# Interface substitutions in a minibinder against FliS

## The target and its site

FliS is a flagellar export chaperone, here from Bacillaceae, that binds flagellin before its secretion. The site is a largely helical surface on which aliphatic and aromatic side chains lie among polar and charged ones. A 71-residue minibinder is varied against it, each variant being built on and compared with the incumbent, the best design so far. All structures and changes in binding are computed, and none comes from experiment.

Target sequence: MDIHEASRLYKQNSLLLLSPNKLLLKLLEEAIKALREAKKAMIENDISEKNKQIQVSQQLILELIPLINTSIDNGEQIIIVIDYVNRKLIEINMKNDITMLNGIESFLLDFRAAWNENKV

Starting binder sequence: MKKLSIEEAIEIAREIEKQLGFGKPSGIAGIAQILLDEEDIEEFLTEYFKDKKTEEEIEEIVESAKKNASQ

The predicted pose of the binder on its target:
């Protein structure tokens, strides 16, 4: 089995285990959870935990990009917003900006709800 | 962070509304807050809703977005 056959089989198994839409919703849930832990760490002045949880949320948010490409024919505009969310998280982390973090959390909750209603 | 023009941000928000039904004023303001600096949000909301809402409704949306950003 060459590397290209293994890659195709891996993608097939991933789709059989979870649909792209269900996986996207799960990643959003975990990203939101990580942002809530980051907010708690900001309040507690736990800089190490804050950095960790923001980075976890960023990683999960970036994993949405291939799933959006798989699920929507014209997902480019949504992906631009995902990139900007990631950049805002960097700014939030640097400034300890809880107000901006609450805004990102609210957006991700709305995005998850909209995806669940319109794509699942 | 690359700064988008207001027209570019409107195009993005309209496509998101089309694909996901994400058209509530608070959701559109949230997209603007992600994509644009605070100084551009009023013009964005005014232009986005000019054909969908009355001028009075747009003023209310803008005032609400300004209050949220100042908190």
């Amino acid at each position: 089995m060459d590397i290209h056959e293994a890659s195709r089989l891996y993608k097939q198994n991933s789709l059989l285990l979870l649909s792209p839409n269900k996986l996207l919703l799960k990643l959003l849930e975990e990203a939101i959870k990580a942002l809530r832990e980051a907010k708690k760490a900001m309040i507690e002045n736990d800089i190490s935990e804050k950095n960790k949880q923001i980075q976890v949320s960023q990683q999960l948010i970036l994993e949405l990009i291939p799933l959006i490409n798989t699920s929507i024919d014209n997902g480019e505009q949504i992906i631009i917003v995902i990139d900007y969310v990631n950049r805002k998280l960097i700014e939030i982390n640097m400034k300890n900006d809880i107000t901006m973090l609450n805004g990102i959390e609210s957006f991700l909750l709305d995005f998850r709800a909209a995806w669940n209603e319109n794509k699942v | 962070m690359k700064k988008l023009s207001i027209e570019e941000a409107i195009e993005i928000a309209r496509e998101i509304e089309k694909q996901l039904g994400f058209g509530k004023p608070s959701g559109i303001a949230g997209i603007a807050q992600i994509l644009l600096d605070e100084e551009d949000i009023e013009e964005f909301l005014t232009e986005y809703f000019k054909d969908k809402k009355t001028e009075e409704e747009i003023e209310e949306i803008v005032e609400s977005a300004k209050k949220n950003a100042s908190q």

In the starting model, the binder's N-terminal loop rests on target Tyr84, and its first helix runs past target Gln77 and Ile78 toward Trp115. The following loop and second helix cover the surface around target Phe107.

## The polar edge of the first helix

The variant combining p.Gln19Arg and p.Asp37Glu is expected to be a weaker binder than the starting design. Binder Gln19 hydrogen-bonds to target Lys119 through both backbone and side chain, whereas arginine turns to target Ile72 and the backbone of Asp73. The bond from binder Glu15 to target Asn74 also disappears. Repulsion between arginine and lysine is a plausible cause, although position 37, which keeps no steady contact, cannot be excluded.

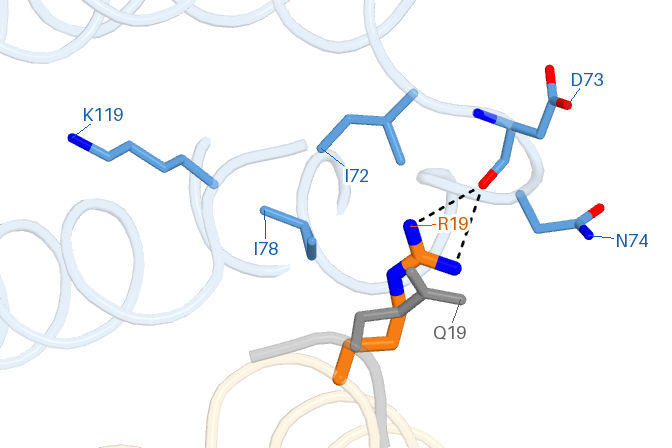
Binder p.Gln19Arg near target Ile72, Asp73 and Lys119, with the old side chain gray, the new one orange and target residues blue. Throughout, dashed lines are the polar contacts of just the one model drawn; the text counts only contacts that most of the models share.

With p.Glu15His, a weaker binder is again expected. Histidine still lies against target Gln77 but lacks glutamate's hydrogen bond to Asn74, suggesting that the flexible carboxylate better suits this amide.

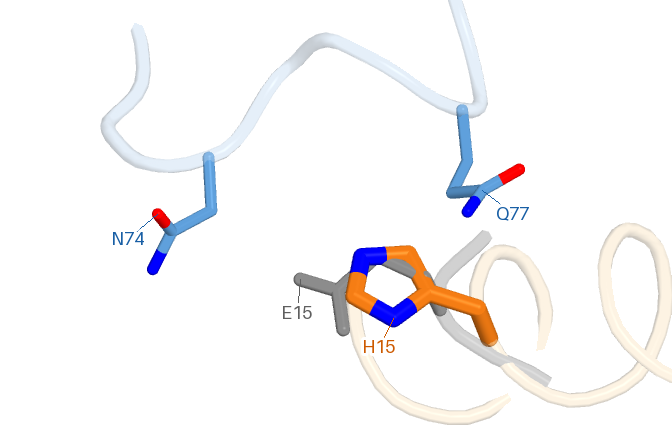
Binder p.Glu15His beside target Asn74 and Gln77.

## The hydrophobic centre and adjoining loop

The substitution p.Ile34Leu leaves expected binding about the same, and the incumbent stays. Binder Ile34 sits among target Val81, Tyr84, Val85, Ile104 and Phe107. Leucine exchanges Ile104 for Lys88, and its similar nonpolar volume presumably fills the space comparably.

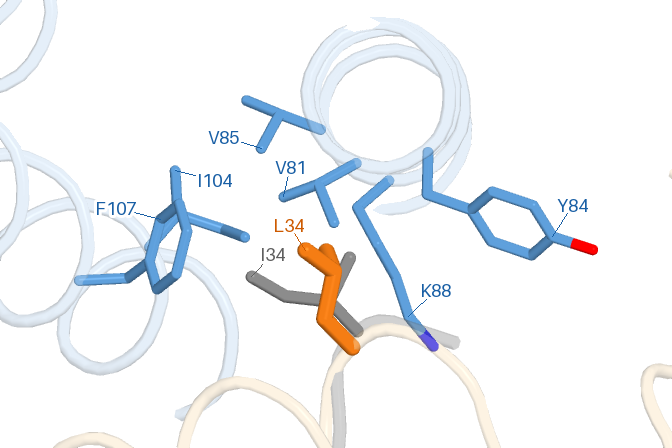
Binder p.Ile34Leu among target Tyr84, Val85, Lys88 and Ile104.

Pairing p.Phe22Ile with p.Ile34Ser is expected to give a much weaker binder. Binder Ile22 loses the ring's contact with target Phe107, while the small, polar Ser34 only grazes the patch that isoleucine covered. Lost hydrophobic packing probably explains the decline, but the two contributions cannot be separated.

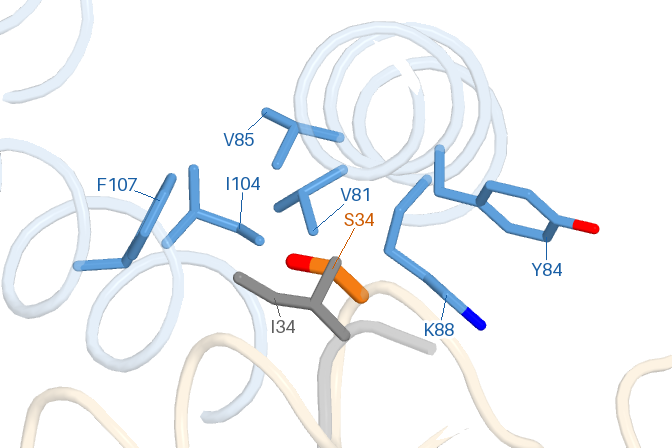
Binder p.Ile34Ser facing target Tyr84, Val85, Ile104 and Phe107.

A variant carrying p.Ile31Ala and p.Gln71Val is expected to bind about as well as the incumbent and is not retained. Although smaller, binder Ala31 settles against target Phe107, which isoleucine only skimmed. Binder position 71 keeps its hydrogen bond to target Thr99, a backbone interaction that needs no particular side chain.

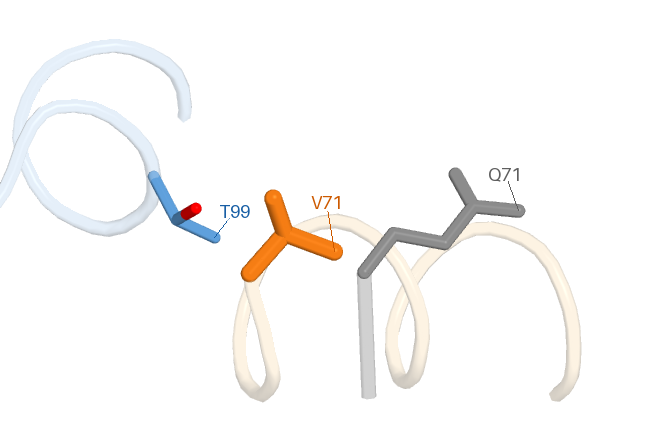
Binder p.Gln71Val next to target Thr99.

The p.Phe22Tyr variant is expected to be a stronger binder and becomes the incumbent. Either ring lies against target Phe107, Asp110 and Phe111. Tyrosine preserves the aromatic surface and adds a hydroxyl, but the unchanged contacts do not explain the gain.

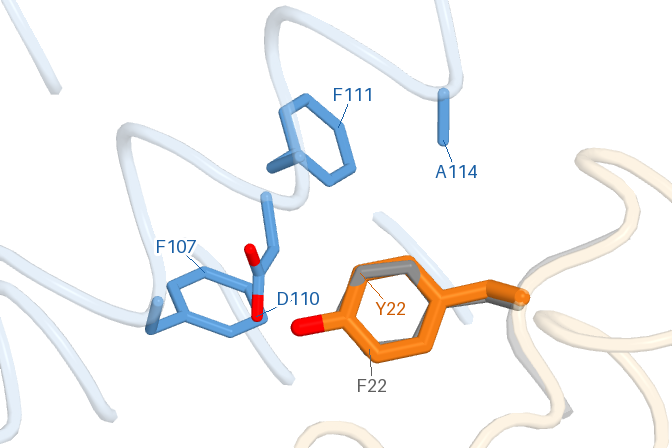
Binder p.Phe22Tyr against target Phe107, Asp110 and Phe111.

On this Tyr22 background, p.Ile34Met is expected to make a much weaker binder. The incumbent's isoleucine engages target Tyr84, Val85, Ile104 and Phe107, whereas the variant cannot be placed reliably. Since leucine was tolerated earlier, the patch may prefer a compact, branched side chain to a longer, flexible one.

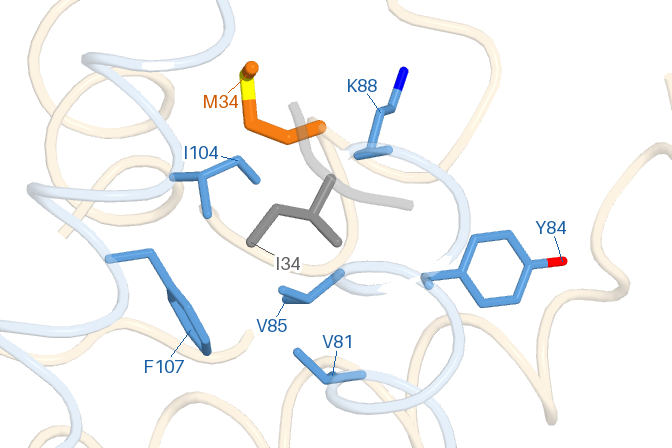
Binder p.Ile34Met, overlaid on the earlier pose, near target Tyr84, Val85, Ile104 and Phe107.

## The end of the first helix and the terminal segments

Together, p.Leu20Arg and p.Ala69Leu yield what is expected to be a much weaker binder. In the incumbent, Leu20 nestles against target Ile78, Phe111, Trp115 and Lys119, while Ala69 hardly reaches target Thr99. The variant has no dependable modelled arrangement, so a penalty for bringing charge into the largely nonpolar pocket remains an inference.

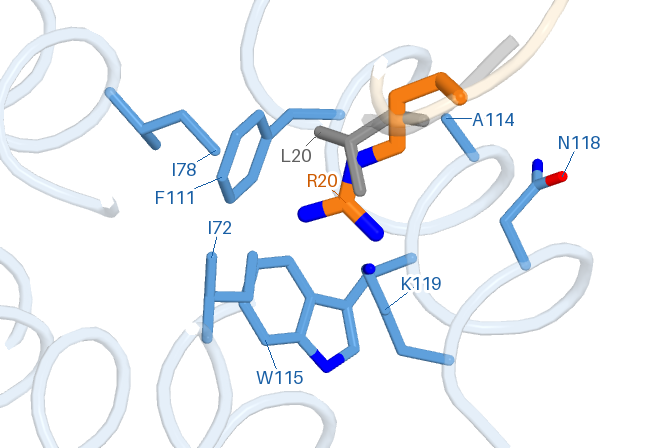
Binder p.Leu20Arg, overlaid on the earlier pose, near target Ile78, Phe111 and Trp115.

For p.Leu4Val with p.Leu20Phe, the expectation is also a much weaker binder. Binder Val4 retains target Tyr84. Binder Phe20 keeps most of leucine's partners but trades target Lys119 for Ile72, and the salt bridge from binder Lys24 to target Asp110 is lost. The larger ring may shift the binder, though the shorter residue at position 4 could contribute.

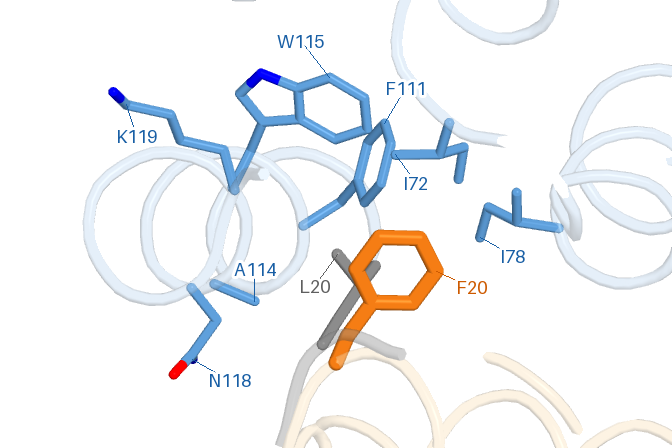
Binder p.Leu20Phe among target Ile72, Ile78, Phe111 and Trp115.

The combination of p.Leu4Ile and p.Leu20Glu is expected to be a far weaker binder. The original leucines cover target Tyr84 and the Phe111–Trp115 pocket respectively, and no trustworthy placement emerges once they are replaced. The cost of burying a carboxylate is a likely reason, although it is not tested alone.

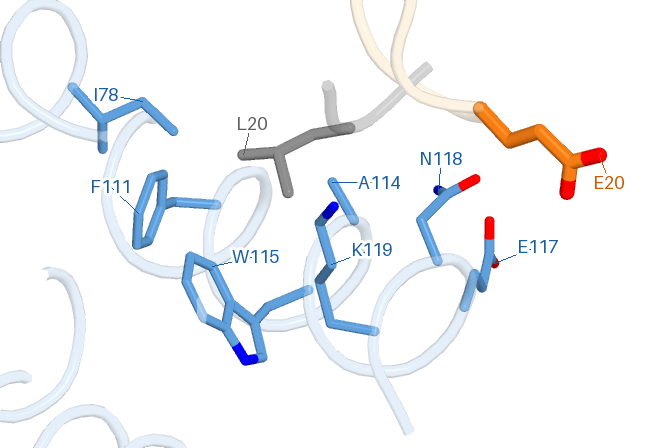
Binder p.Leu20Glu, overlaid on the earlier pose, near target Phe111, Trp115 and Lys119.

## The face of the second helix

When p.Ile34Met is accompanied by p.Gln71Thr, a much weaker binder is expected. The complex is too uncertain to show what becomes of the packing at binder position 34 or the backbone bond to target Thr99. Methionine alone already produced a large decline, and threonine does not rescue it.

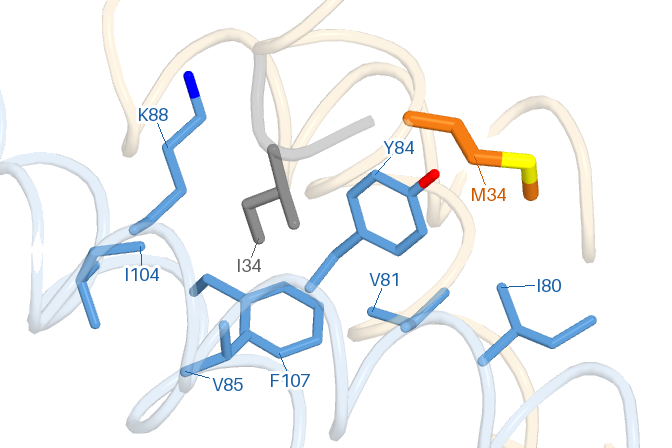
Binder p.Ile34Met, overlaid on the earlier pose, beside target Val81, Tyr84, Val85 and Ile104.

Introducing p.Ile31Leu and p.Gln33Met is expected to produce a stronger binder, and both pass into the new incumbent. Binder Leu31 keeps target Phe107 and adds Val81. Where binder Gln33 only brushed target Lys88, methionine lies across Thr99, Met100 and Gly103, where glycine's lack of a side chain plausibly leaves room. Target Asp110 gains a hydrogen bond from binder Ser26, while its salt bridge with binder Lys24 gives way to packing. Wider nonpolar coverage by the second helix may explain the gain, but neither substitution can claim it alone.

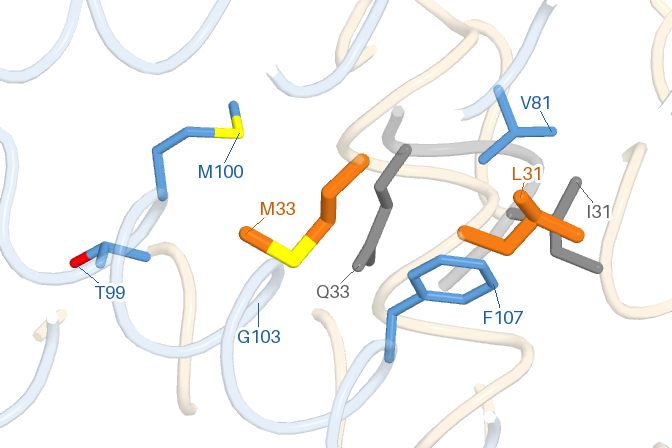
Binder p.Gln33Met and p.Ile31Leu with target Val81, Thr99, Met100, Gly103 and Phe107.

## The flanks and the central packing

The variant with p.Met1Val and p.Glu15Lys is expected to be a weaker binder than this incumbent. Binder position 1 still meets target Tyr84 and Arg87, and position 15 still meets target Gln77, so the direct contacts offer little explanation. The charge reversal may matter, as may the separation of binder Leu35 from target Val81.

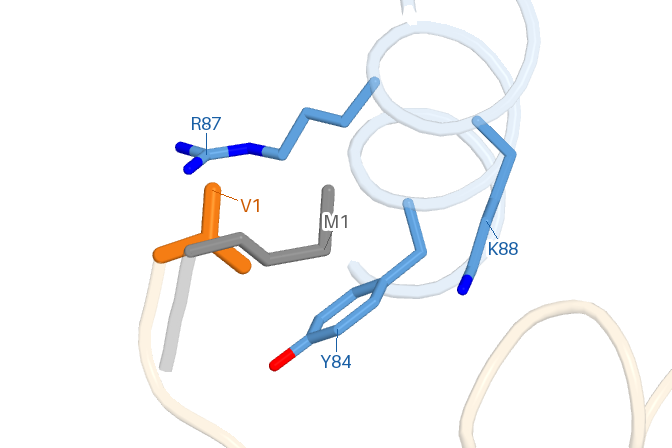
Binder p.Met1Val beside target Tyr84, Arg87 and Lys88.

A design with p.Leu20Ile and the reversion p.Met33Gln is likewise expected to be a weaker binder. Binder Ile20 keeps leucine's partners and adds target Ala114, but binder Gln33 retains only target Met100, losing Thr99 and Gly103. This is consistent with a useful role for methionine, although altered branching at position 20 could also carry a cost.

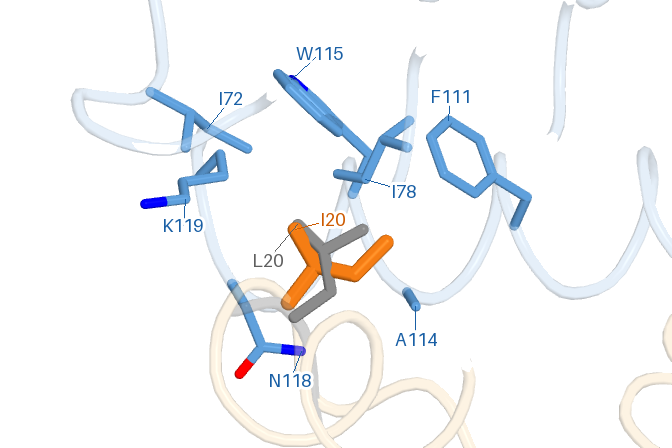
Binder p.Leu20Ile among target Phe111, Ala114, Trp115 and Lys119.

By itself, p.Gly27Val is expected to give a weaker binder. The backbone of binder Gly27 hydrogen-bonds to target Asp110, whereas valine merely rests against that residue. Its bulk probably obstructs the close approach between backbone and carboxylate.

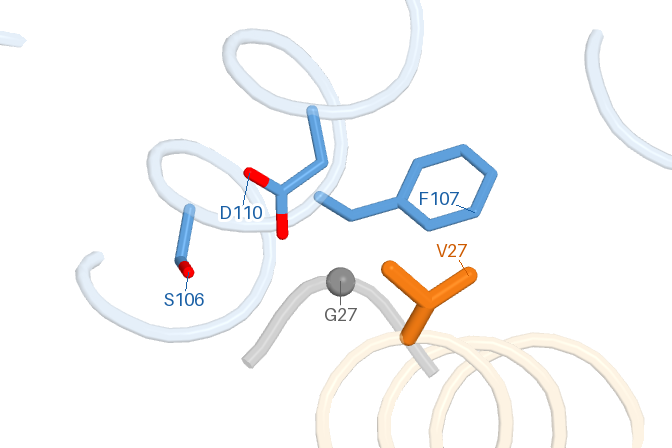
Binder p.Gly27Val near target Ser106, Phe107 and Asp110.

From p.Gln19Met with p.Ile34Leu, a much weaker binder is expected. Binder position 19 moves from target Ile72 to Ile78, which loses its contact with binder Ile16. Binder Leu34 gains target Lys88 but gives up Phe107. Leucine's earlier neutrality casts suspicion on Met19, yet the second helix has since changed, and leucine may fit it less well.

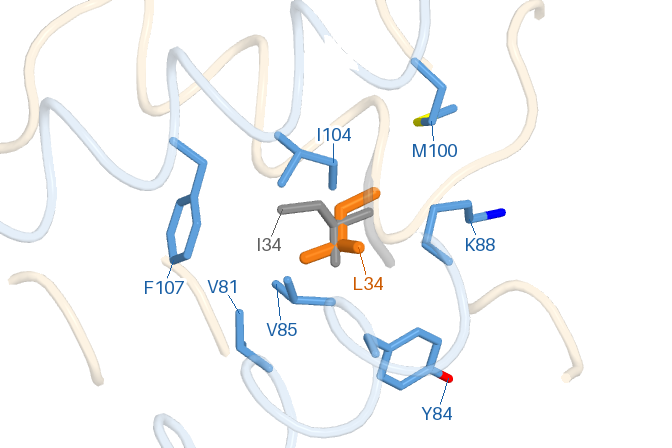
Binder p.Ile34Leu among target Tyr84, Lys88, Ile104 and Phe107.

The variant bearing p.Tyr22Phe and p.Ala69Leu is expected to be a stronger binder and replaces the incumbent. Binder Phe22 keeps tyrosine's contacts with target Phe107, Asp110, Phe111 and Ala114, and binder Leu69, like alanine, scarcely reaches target Thr99. These contacts do not account for the gain. Because tyrosine was favored in an earlier background, the result establishes no general preference for phenylalanine.

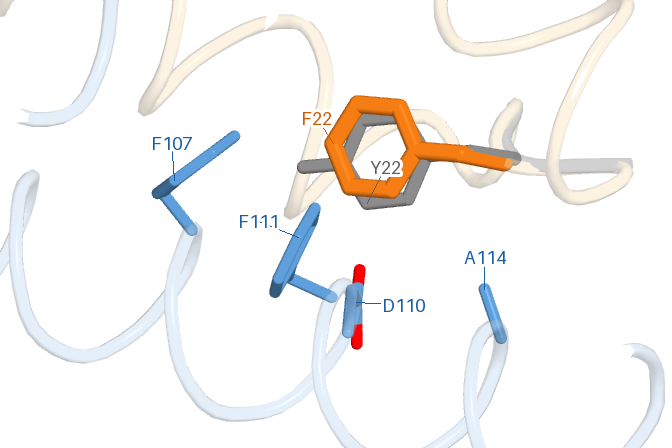
Binder p.Tyr22Phe against target Phe107, Asp110, Phe111 and Ala114.

## The interface as a whole

This last variant is the best overall and is expected to be a much stronger binder than the starting design, with a confidently modelled interface. It carries p.Ile31Leu, p.Gln33Met and p.Ala69Leu, position 22 having returned to phenylalanine.

Final binder sequence: MKKLSIEEAIEIAREIEKQLGFGKPSGIAGLAMILLDEEDIEEFLTEYFKDKKTEEEIEEIVESAKKNLSQ

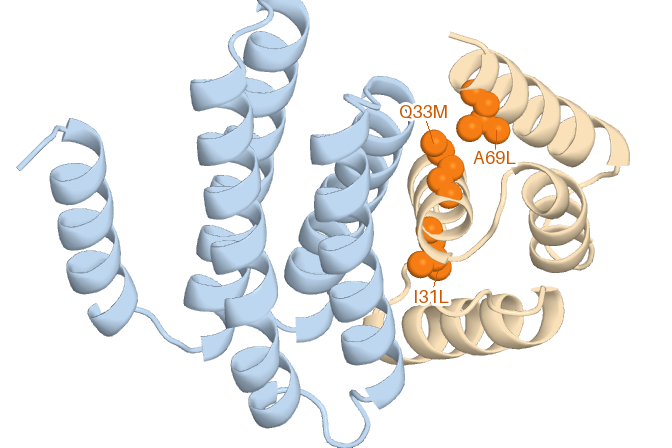
The final complex, with the target pale blue, the binder pale orange and side chains that differ from the start as orange spheres.

The predictions favor a binder with closely fitted hydrophobic anchors: leucine at position 20 against target Phe111 and Trp115, an aromatic ring at 22 over target Phe107, and a branched aliphatic residue at 34, most dependably isoleucine, between target Tyr84 and Ile104. Binder Leu31 and Met33 are favored as a pair, reaching target Val81 and the surface around Met100. Binder Leu69 accompanies a gain but has no clear interface role.

At the margins, the models favor keeping glycine at binder position 27 beside target Asp110, together with binder Glu15 and, less certainly, Gln19. They argue directly against methionine at 34, valine at 27 and histidine at 15. On the evidence of paired substitutions, they also advise avoiding a small polar residue at 34, and charge or aromatic bulk at 20.